A binder for this site on a GLPGLI family protein from Elizabethkingia had to solve a mixed chemical problem. The surface combined lysines and acidic side chains, which favor complementary charges, with nonpolar groups to be covered and a strand whose backbone offered hydrogen bonds.

Target sequence: MVQAIERKSGTSENTILVQDFKLNSFRIKTTDILDWKLTNDYKTVEKYKLQKATVSFGGRNWNVWFCNEIPLAEGPYKFNGLPGLVFEAEDTDGVFKYSLMKIENLSKSSAQPTLNVKNAVNITWEKYNKLLSDFYENPYQKERESAQKGNEIVYEDKEMKVQDFTKMTKDFQAMIRKNLPPYVEADKNFLLNKN

Starting nanobody sequence: QVQLQESGGGTVQPGGSLKLSCSAAPEYAGSIYAMGWFRQAPGQEREFVAGINFRSGITYYADSVKGRFTISRDNAMNAVYLQMNSVKAEDTAVYYCAAITSDGDLTLAEDYDYWGQGTQVTVSS

A model of the two together, with the target as the first chain:
């Protein structure tokens, strides 16, 4: 699913690198405006004074703690735009938790990697989810076609016949439904539109 | 750019065995979707022999080598092997290793992005 995220500092423009089930790489560019609500809740972590803010984003409610003494309007994932550096972010159901582990000053000679993956194509979330859904419905299309041409297809030391791919498809779909990790933006899950 | 290195070709008697090897540099490990073997006899088109999908572990064999050849993968390296058993005169060819980096039909040569230089296998009495 999501491999990496990049944001140009000082903007709400995000680029997410994703892969489909066939290892094709895609870039999804979005502009994500967060409607932060600052609170009067404060806490101290080590020697940093943190202020709580909240936001509803991606179908989740988030509690976020930021330090205004570090005047970087940045944070993990898409959590930018607060008047200070985000130290902690957690959704109210406790599914995701981000914690700042380390701050470093990098030397001028350090190269900064970019999300410049060879062959990555720009795509929308809608089109990306259609690619995922199409493969989910027919994951063994090429294997089925190859077997029909007379090639031998072997899986787990067993020759697969054309009729075996129906069961393999159902097993694949069951495995995906069981093991698909939750999405940070819950409303981007491609399976939501399948049920 | 993926660089593929083949080895193991040579002369073998009919009914004998030979093992071909092909490796890619370790920095390409996450980029390879599948690898396969093709062969080409003089005056003929390159034909599919065997392939392995690195994600699913599914292996593919042309009908002409069914039951005689086995493709396998080295779990520690981006390497594949072609174990050739019960070889026949018709197996004489240059064998090419190839790789697909994202999406493709493992049995179609035109879908492979990278190719080795080839290694000669000769089956002779």
């Amino acid at each position: 699913m999501v491999q990496a995220i990049e944001r140009k500092s000082g903007t709400s423009e995000n680029t997410i690198l994703v892969q489909d089930f066939k290892l094709n790489s895609f870039r999804i560019k979005t502009t994500d405006i967060l409607d932060w609500k600052l609170t009067n809740d404060y806490k101290t972590v080590e020697k940093y004074k943190l202020q709580k803010a909240t936001v509803s984003f991606g179908g989740r409610n988030w509690n976020v703690w930021f330090c205004n003494e570090i005047p970087l309007a940045e944070g993990p994932y898409k959590f930018n735009g607060l008047p200070g550096l985000v130290f902690e972010a957690e959704d109210t159901d406790g599914v995701f938790k981000y914690s700042l582990m380390k701050i470093e000053n990098l030397s001028k000679s350090s190269a900064q990697p970019t999300l410049n993956v060879k062959n990555a194509v720009n795509i929308t979330w809608e089109k990306y989810n259609k690619l995922l859904s199409d493969f989910y419905e027919n994951p063994y299309q090429k294997e089925r076609e190859s077997a029909q041409k007379g090639n031998e297809i072997v899986y787990e030391d067993k020759e697969m016949k054309v009729q075996d791919f129906t069961k393999m498809t159902k097993d694949f779909q069951a495995m995906i439904r069981k093991n698909l990790p939750p999405y940070v933006e819950a409303d981007k899950n491609f399976l939501l539109n399948k049920n | 750019q993926v660089q593929l290195q083949e080895s193991g070709g040579g002369t073998v008697q009919p009914g004998g065995s030979l093992k071909l090897s092909c490796s890619a540099a370790p920095e390409y490990a996450g980029s390879i979707y599948a690898m396969g073997w093709f062969r080409q006899a003089p005056g003929q088109e390159r034909e599919f022999v065997a392939g392995i999908n690195f994600r699913s572990g599914i292996t593919y064999y042309a009908d002409s080598v069914k039951g005689r050849f086995t493709i396998s993968r080295d779990n520690a390296m981006n390497a594949v092997y072609l174990q050739m058993n019960s070889v026949k005169a018709e197996d004489t060819a240059v064998y090419y290793c190839a790789a697909i980096t994202s999406d493709g039909d493992l049995t179609l040569a035109e879908d492979y992005d990278y190719w080795g230089q080839g290694t000669q296998v000769t089956v002779s009495s």

All structures and binding outcomes here were computed, and none was measured. Numbering is sequential along each chain, without an antibody scheme. Mutations were always in the nanobody, and each mutant was compared with the baseline, the best design up to that point.

At the start, the nanobody's Thr59 and Tyr61 paired backbone to backbone with target Val154 and Glu152. CDR1 touched target Lys22 and Leu23, while two CDR3 aspartates met target lysines.

Asn53 to Gly with Ile58 to Val, both in CDR2, gave a large predicted loss. Asn53 had only grazed target Glu143, whereas Ile58 had rested against target Tyr140, Glu143 and Tyr155. The mutant could not be placed reliably. Valine, one carbon shorter, may have underfilled that patch, though glycine could also have loosened the loop.

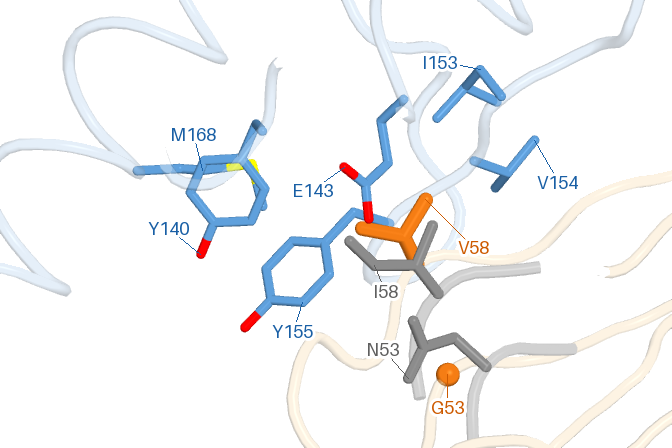
Ile58 to Val and Asn53 to Gly near target Tyr140, Glu143 and Tyr155, with old side chains gray, new ones orange and target residues blue. Only one of the repeated predictions is pictured each time, with dashes for its possible hydrogen bonds; the discussion ignores those that don't recur across predictions.

Ser102 to Gln, in CDR3, made no appreciable difference in silico, and the baseline stood. Serine's hydrogen bond to target Asn24 gave way to a faint contact, and the salt bridge from framework Lys66 to target Glu159 disappeared. Neither seemed essential.

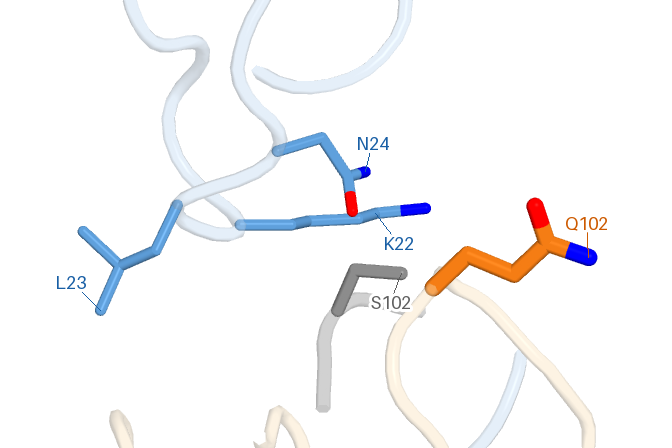
Ser102 to Gln beside target Lys22, Leu23 and Asn24.

The CDR3 mutant combining Ser102 to Leu, Asp105 to Tyr and Leu108 to Tyr underperformed in silico. It yielded no trustworthy pose. The new side chains could not reproduce Ser102's hydrogen bond to target Asn24 or Asp105's salt bridge to target Lys149, a possible explanation; Leu108 had made no lasting contact.

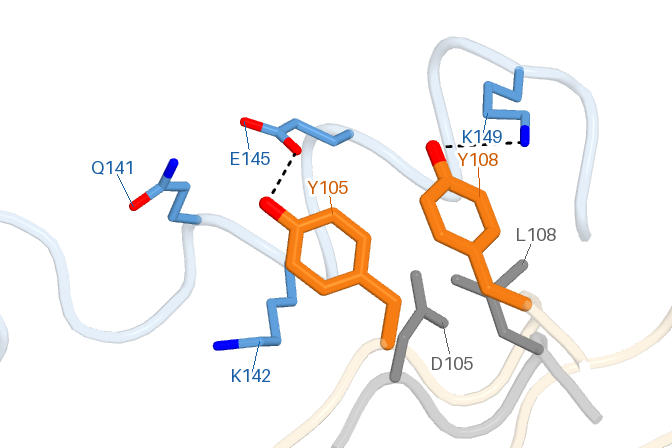
Asp105 to Tyr and Leu108 to Tyr near target Lys142, Glu145 and Lys149.

Tyr33 to Lys, in CDR1, brought a predicted gain and became the baseline. The ring had lain against target Lys22 and Leu23, while the lysine hydrogen-bonded to target Asn24. Elsewhere, the backbone of nanobody Gly104 gained a hydrogen bond to target Lys142, and Asp103 stopped packing against target Lys22. A flexible donor apparently suited this polar edge better than a ring.

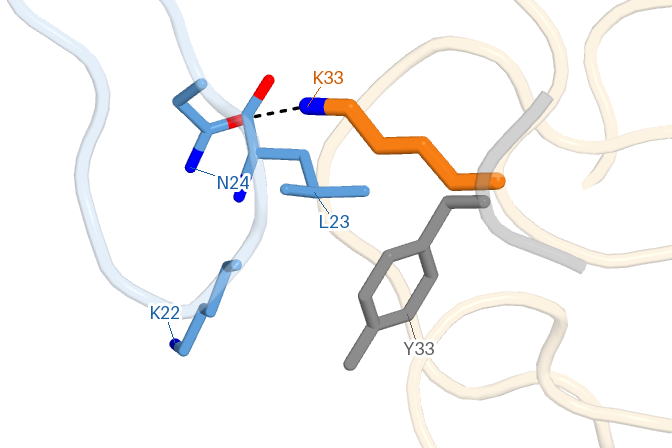
Tyr33 to Lys beside target Lys22, Leu23 and Asn24.

Arg55 to Lys and Ile58 to Leu in CDR2, with Thr107 to Asn in CDR3, were expected to hurt badly. No dependable pose emerged. Arg55 had hydrogen-bonded to the backbone of target Phe21, and Thr107 had only skimmed the surface. Lysine has fewer donors than arginine and leucine branches differently from isoleucine, so even conservative changes might have spoiled the fit.

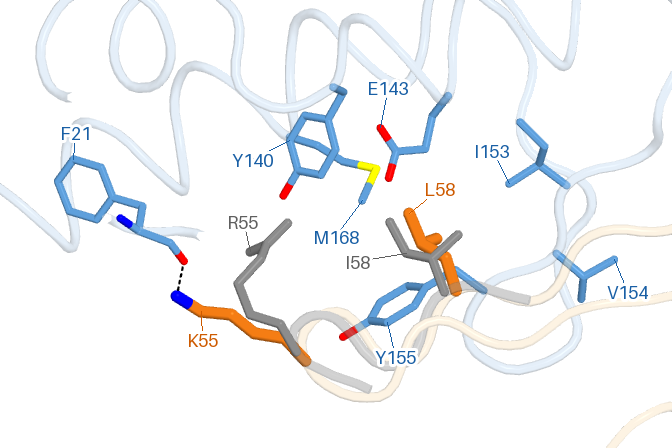
Ile58 to Leu and Arg55 to Lys near target Phe21, Tyr140, Glu143 and Tyr155.

Asn53 to Leu with Thr59 to Arg, in CDR2, outperformed the baseline in silico and replaced it. Arginine kept the backbone pairing with target Val154 and traded threonine's additional hydrogen bond there for a salt bridge to target Asp157. Leu53 merely brushed target Glu143. The charge pair was the likelier cause, although neither mutation was tested alone.

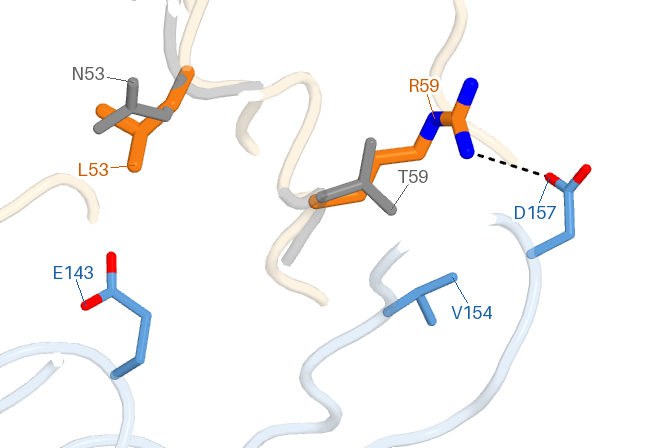
Thr59 to Arg and Asn53 to Leu with target Glu143, Val154 and Asp157.

A predicted loss followed Asp103 to Ser, Asp105 to Glu and Thr107 to Ile in CDR3. Positions 103 and 107 touched the target only lightly, before and after. The longer Glu105 formed a salt bridge with target Lys142 but also approached target Glu145, and Gly104 lost its hydrogen bond. Repulsion and that missing bond may have outweighed the new pair.

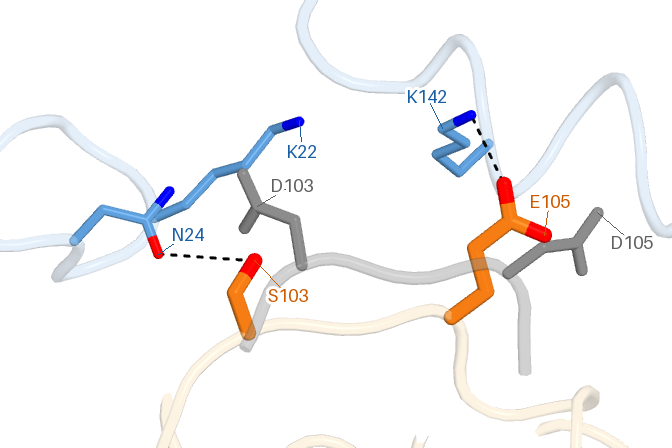
Asp105 to Glu and Asp103 to Ser near target Lys22, Asn24 and Lys142.

Lys33 to Gly, Ser56 to Ala and Gly104 to Ile, one in each CDR, underperformed severely in silico. Position 33 lost its hydrogen bond to the backbone of target Leu23, and position 104 lost its bond to target Lys142. Position 56 still just reached target Tyr155. The two missing bonds offered a plausible explanation.

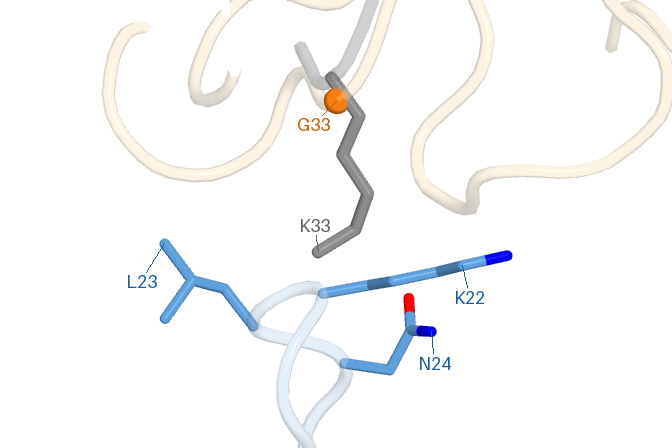
Lys33 to Gly beside target Lys22, Leu23 and Asn24.

Ser56 to Tyr in CDR2, with Gly104 to Arg and Asp105 to Gly in CDR3, produced a large predicted loss. The complex could not be modelled with confidence. Arginine put a positive charge where glycine had bonded to target Lys142, which may have been repulsive, and a ring near target Tyr155 may have been too bulky.

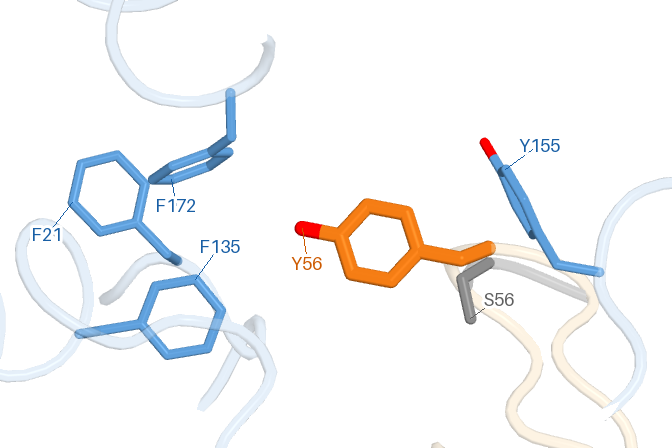
Ser56 to Tyr among target Phe21, Phe135, Tyr155 and Phe172.

Ile58 to Val in CDR2 with Asp103 to His in CDR3 was expected to hurt greatly. Valine still packed against target Tyr155 but no longer against Tyr140 or Glu143, consistent with an underfilled patch. Histidine gained a hydrogen bond to target Asn24, while Gly104 lost its bond to target Lys142.

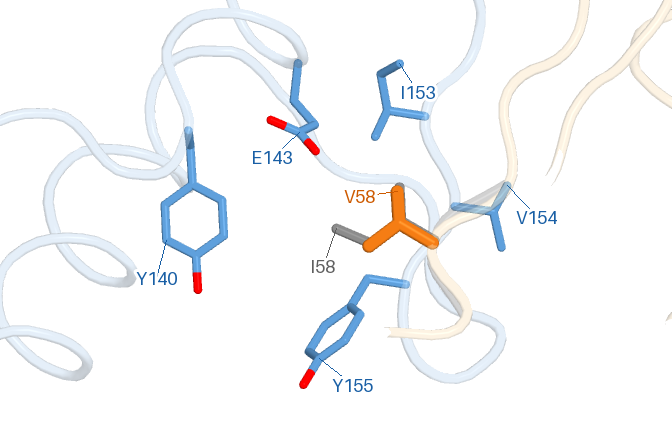
Ile58 to Val near target Tyr140, Glu143 and Tyr155.

Ser31 to Tyr, Ser56 to Thr and Ile100 to Met, spanning the three CDRs, gave a predicted gain and were carried forward. Tyr31 newly grazed target Asn119, Thr56 remained marginal at target Tyr155, and Met100 made no steady contact. Nanobody Asp103 packed against target Lys22 again, though close to the like-charged target Asp20. These contacts did not clearly explain the gain.

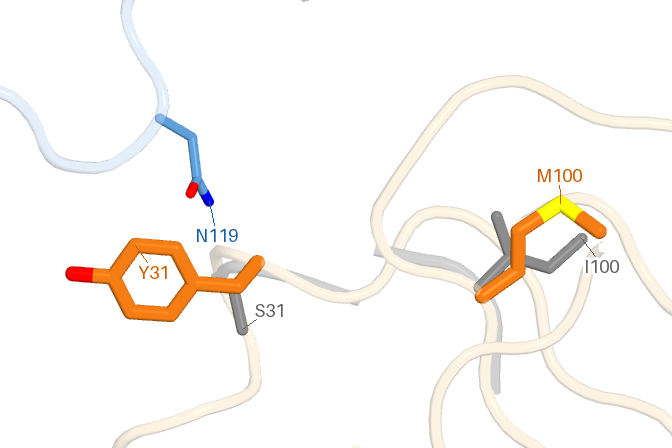
Ser31 to Tyr and Ile100 to Met, with target Asn119.

Lys33 to Asp in CDR1, with Gly104 to Asn and Asp105 to Pro in CDR3, underperformed by a wide margin in silico. No credible pose remained. Lys33 had been donating hydrogen bonds to target Asn24 and the backbone of Lys22 and Leu23, which a carboxylate cannot do. Proline also removed the charge paired with target Lys149 and may have distorted the loop.

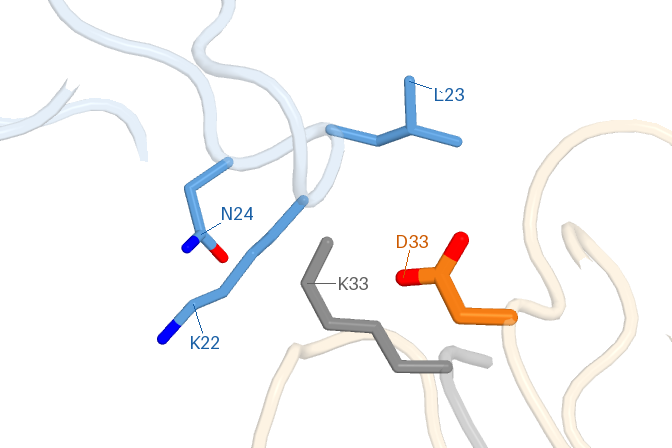
Lys33 to Asp beside target Lys22, Leu23 and Asn24.

For Ile58 to Val with Tyr60 to Ser, in CDR2, the predicted loss was large. The mutant found no convincing placement. Tyr60 had hydrogen-bonded to target Glu143 and covered target Ser146 and Ile153. Serine kept a hydroxyl but lacked the ring's reach, so shrinking both residues probably hollowed out the interface.

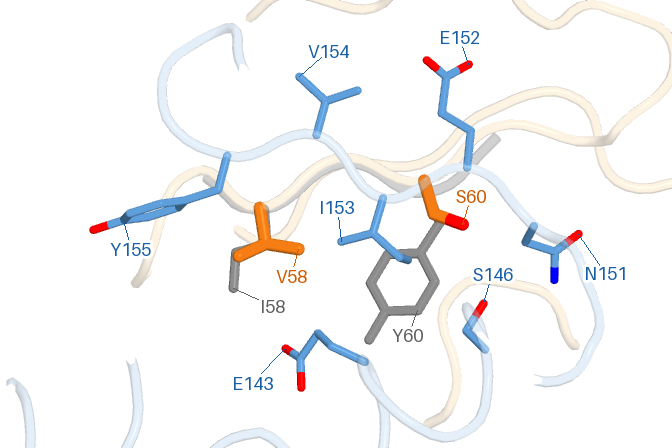
Ile58 to Val and Tyr60 to Ser near target Glu143, Ser146, Ile153 and Tyr155.

Arg55 to Gly, alone in CDR2, was expected to hurt. Arginine had lain along target Lys22 and Leu23, and glycine made no lasting contact. The long side chain seemed valuable for packing, even without a salt bridge.

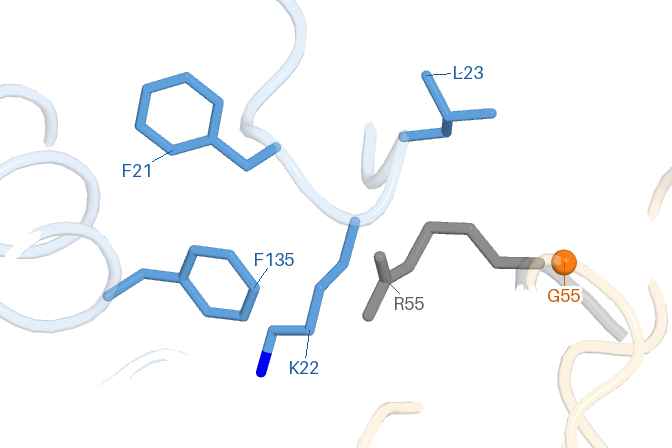
Arg55 to Gly near target Phe21, Lys22, Leu23 and Phe135.

Asp103 to Ser with Asp105 to Gly, in CDR3, underperformed sharply in silico. The salt bridges to target Lys22 and Lys149 vanished, although Ser103 kept a hydrogen bond to target Asn24. Nanobody Lys33 and Arg55 also lost contacts with target Lys22. Relieving repulsion from target Asp20 apparently did not repay those losses.

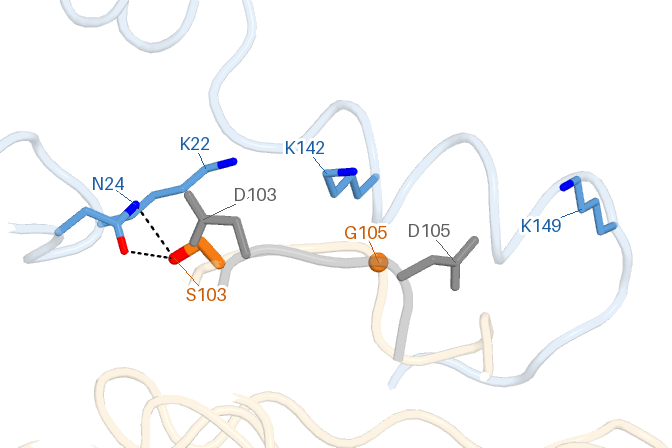
Asp103 to Ser and Asp105 to Gly near target Lys22, Asn24, Lys142 and Lys149.

Arg59 to Trp, in CDR2, caused a large predicted loss. Arginine had paired with target Val154 and Asp157, whereas the mutant had no reliable pose. Because uncharged threonine had been tolerated here, losing the salt bridge was probably only part of the cause; the bulky indole may have obstructed strand pairing.

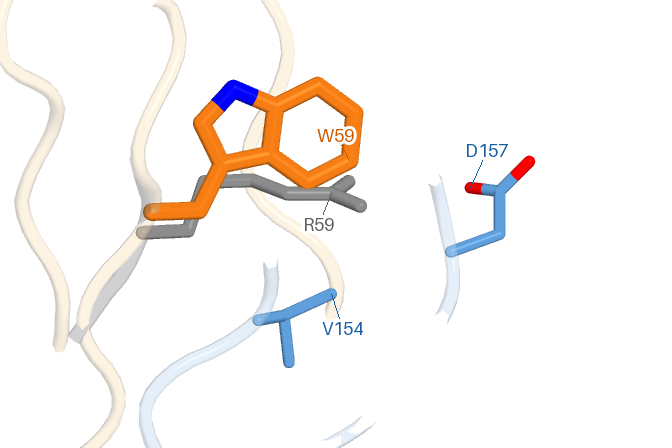
Arg59 to Trp beside target Val154 and Asp157.

The best design carried Ser31 to Tyr, Tyr33 to Lys, Asn53 to Leu, Ser56 to Thr, Thr59 to Arg and Ile100 to Met. It far outperformed the start in silico, with moderate confidence in its modelled interface.

Final sequence: QVQLQESGGGTVQPGGSLKLSCSAAPEYAGYIKAMGWFRQAPGQEREFVAGILFRTGIRYYADSVKGRFTISRDNAMNAVYLQMNSVKAEDTAVYYCAAMTSDGDLTLAEDYDYWGQGTQVTVSS

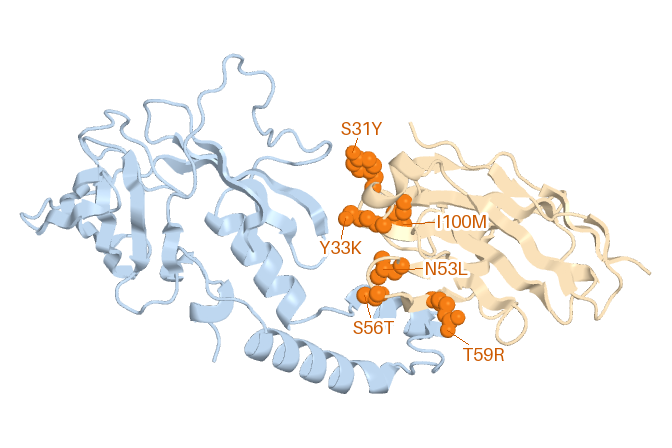
The final complex, with the target pale blue, the nanobody pale orange and side chains changed from the start as orange spheres.

The predictions favored a nanobody that paired with the target's strand through positions 59 and 61, with arginine at 59 reaching target Asp157, and Ile58 and Tyr60 packed around target Glu143. Along target Lys22 to Asn24, they favored a flexible donor at 33 and a long side chain at 55. In CDR3, they favored aspartates at 103 and 105 facing target lysines, with glycine between them.

The predictions argued against tryptophan at 59 and glycine at 55. They also disfavored replacing Ile58, Lys33 or Gly104, shrinking Tyr60 and removing the CDR3 charges, though that evidence came only from combined mutations.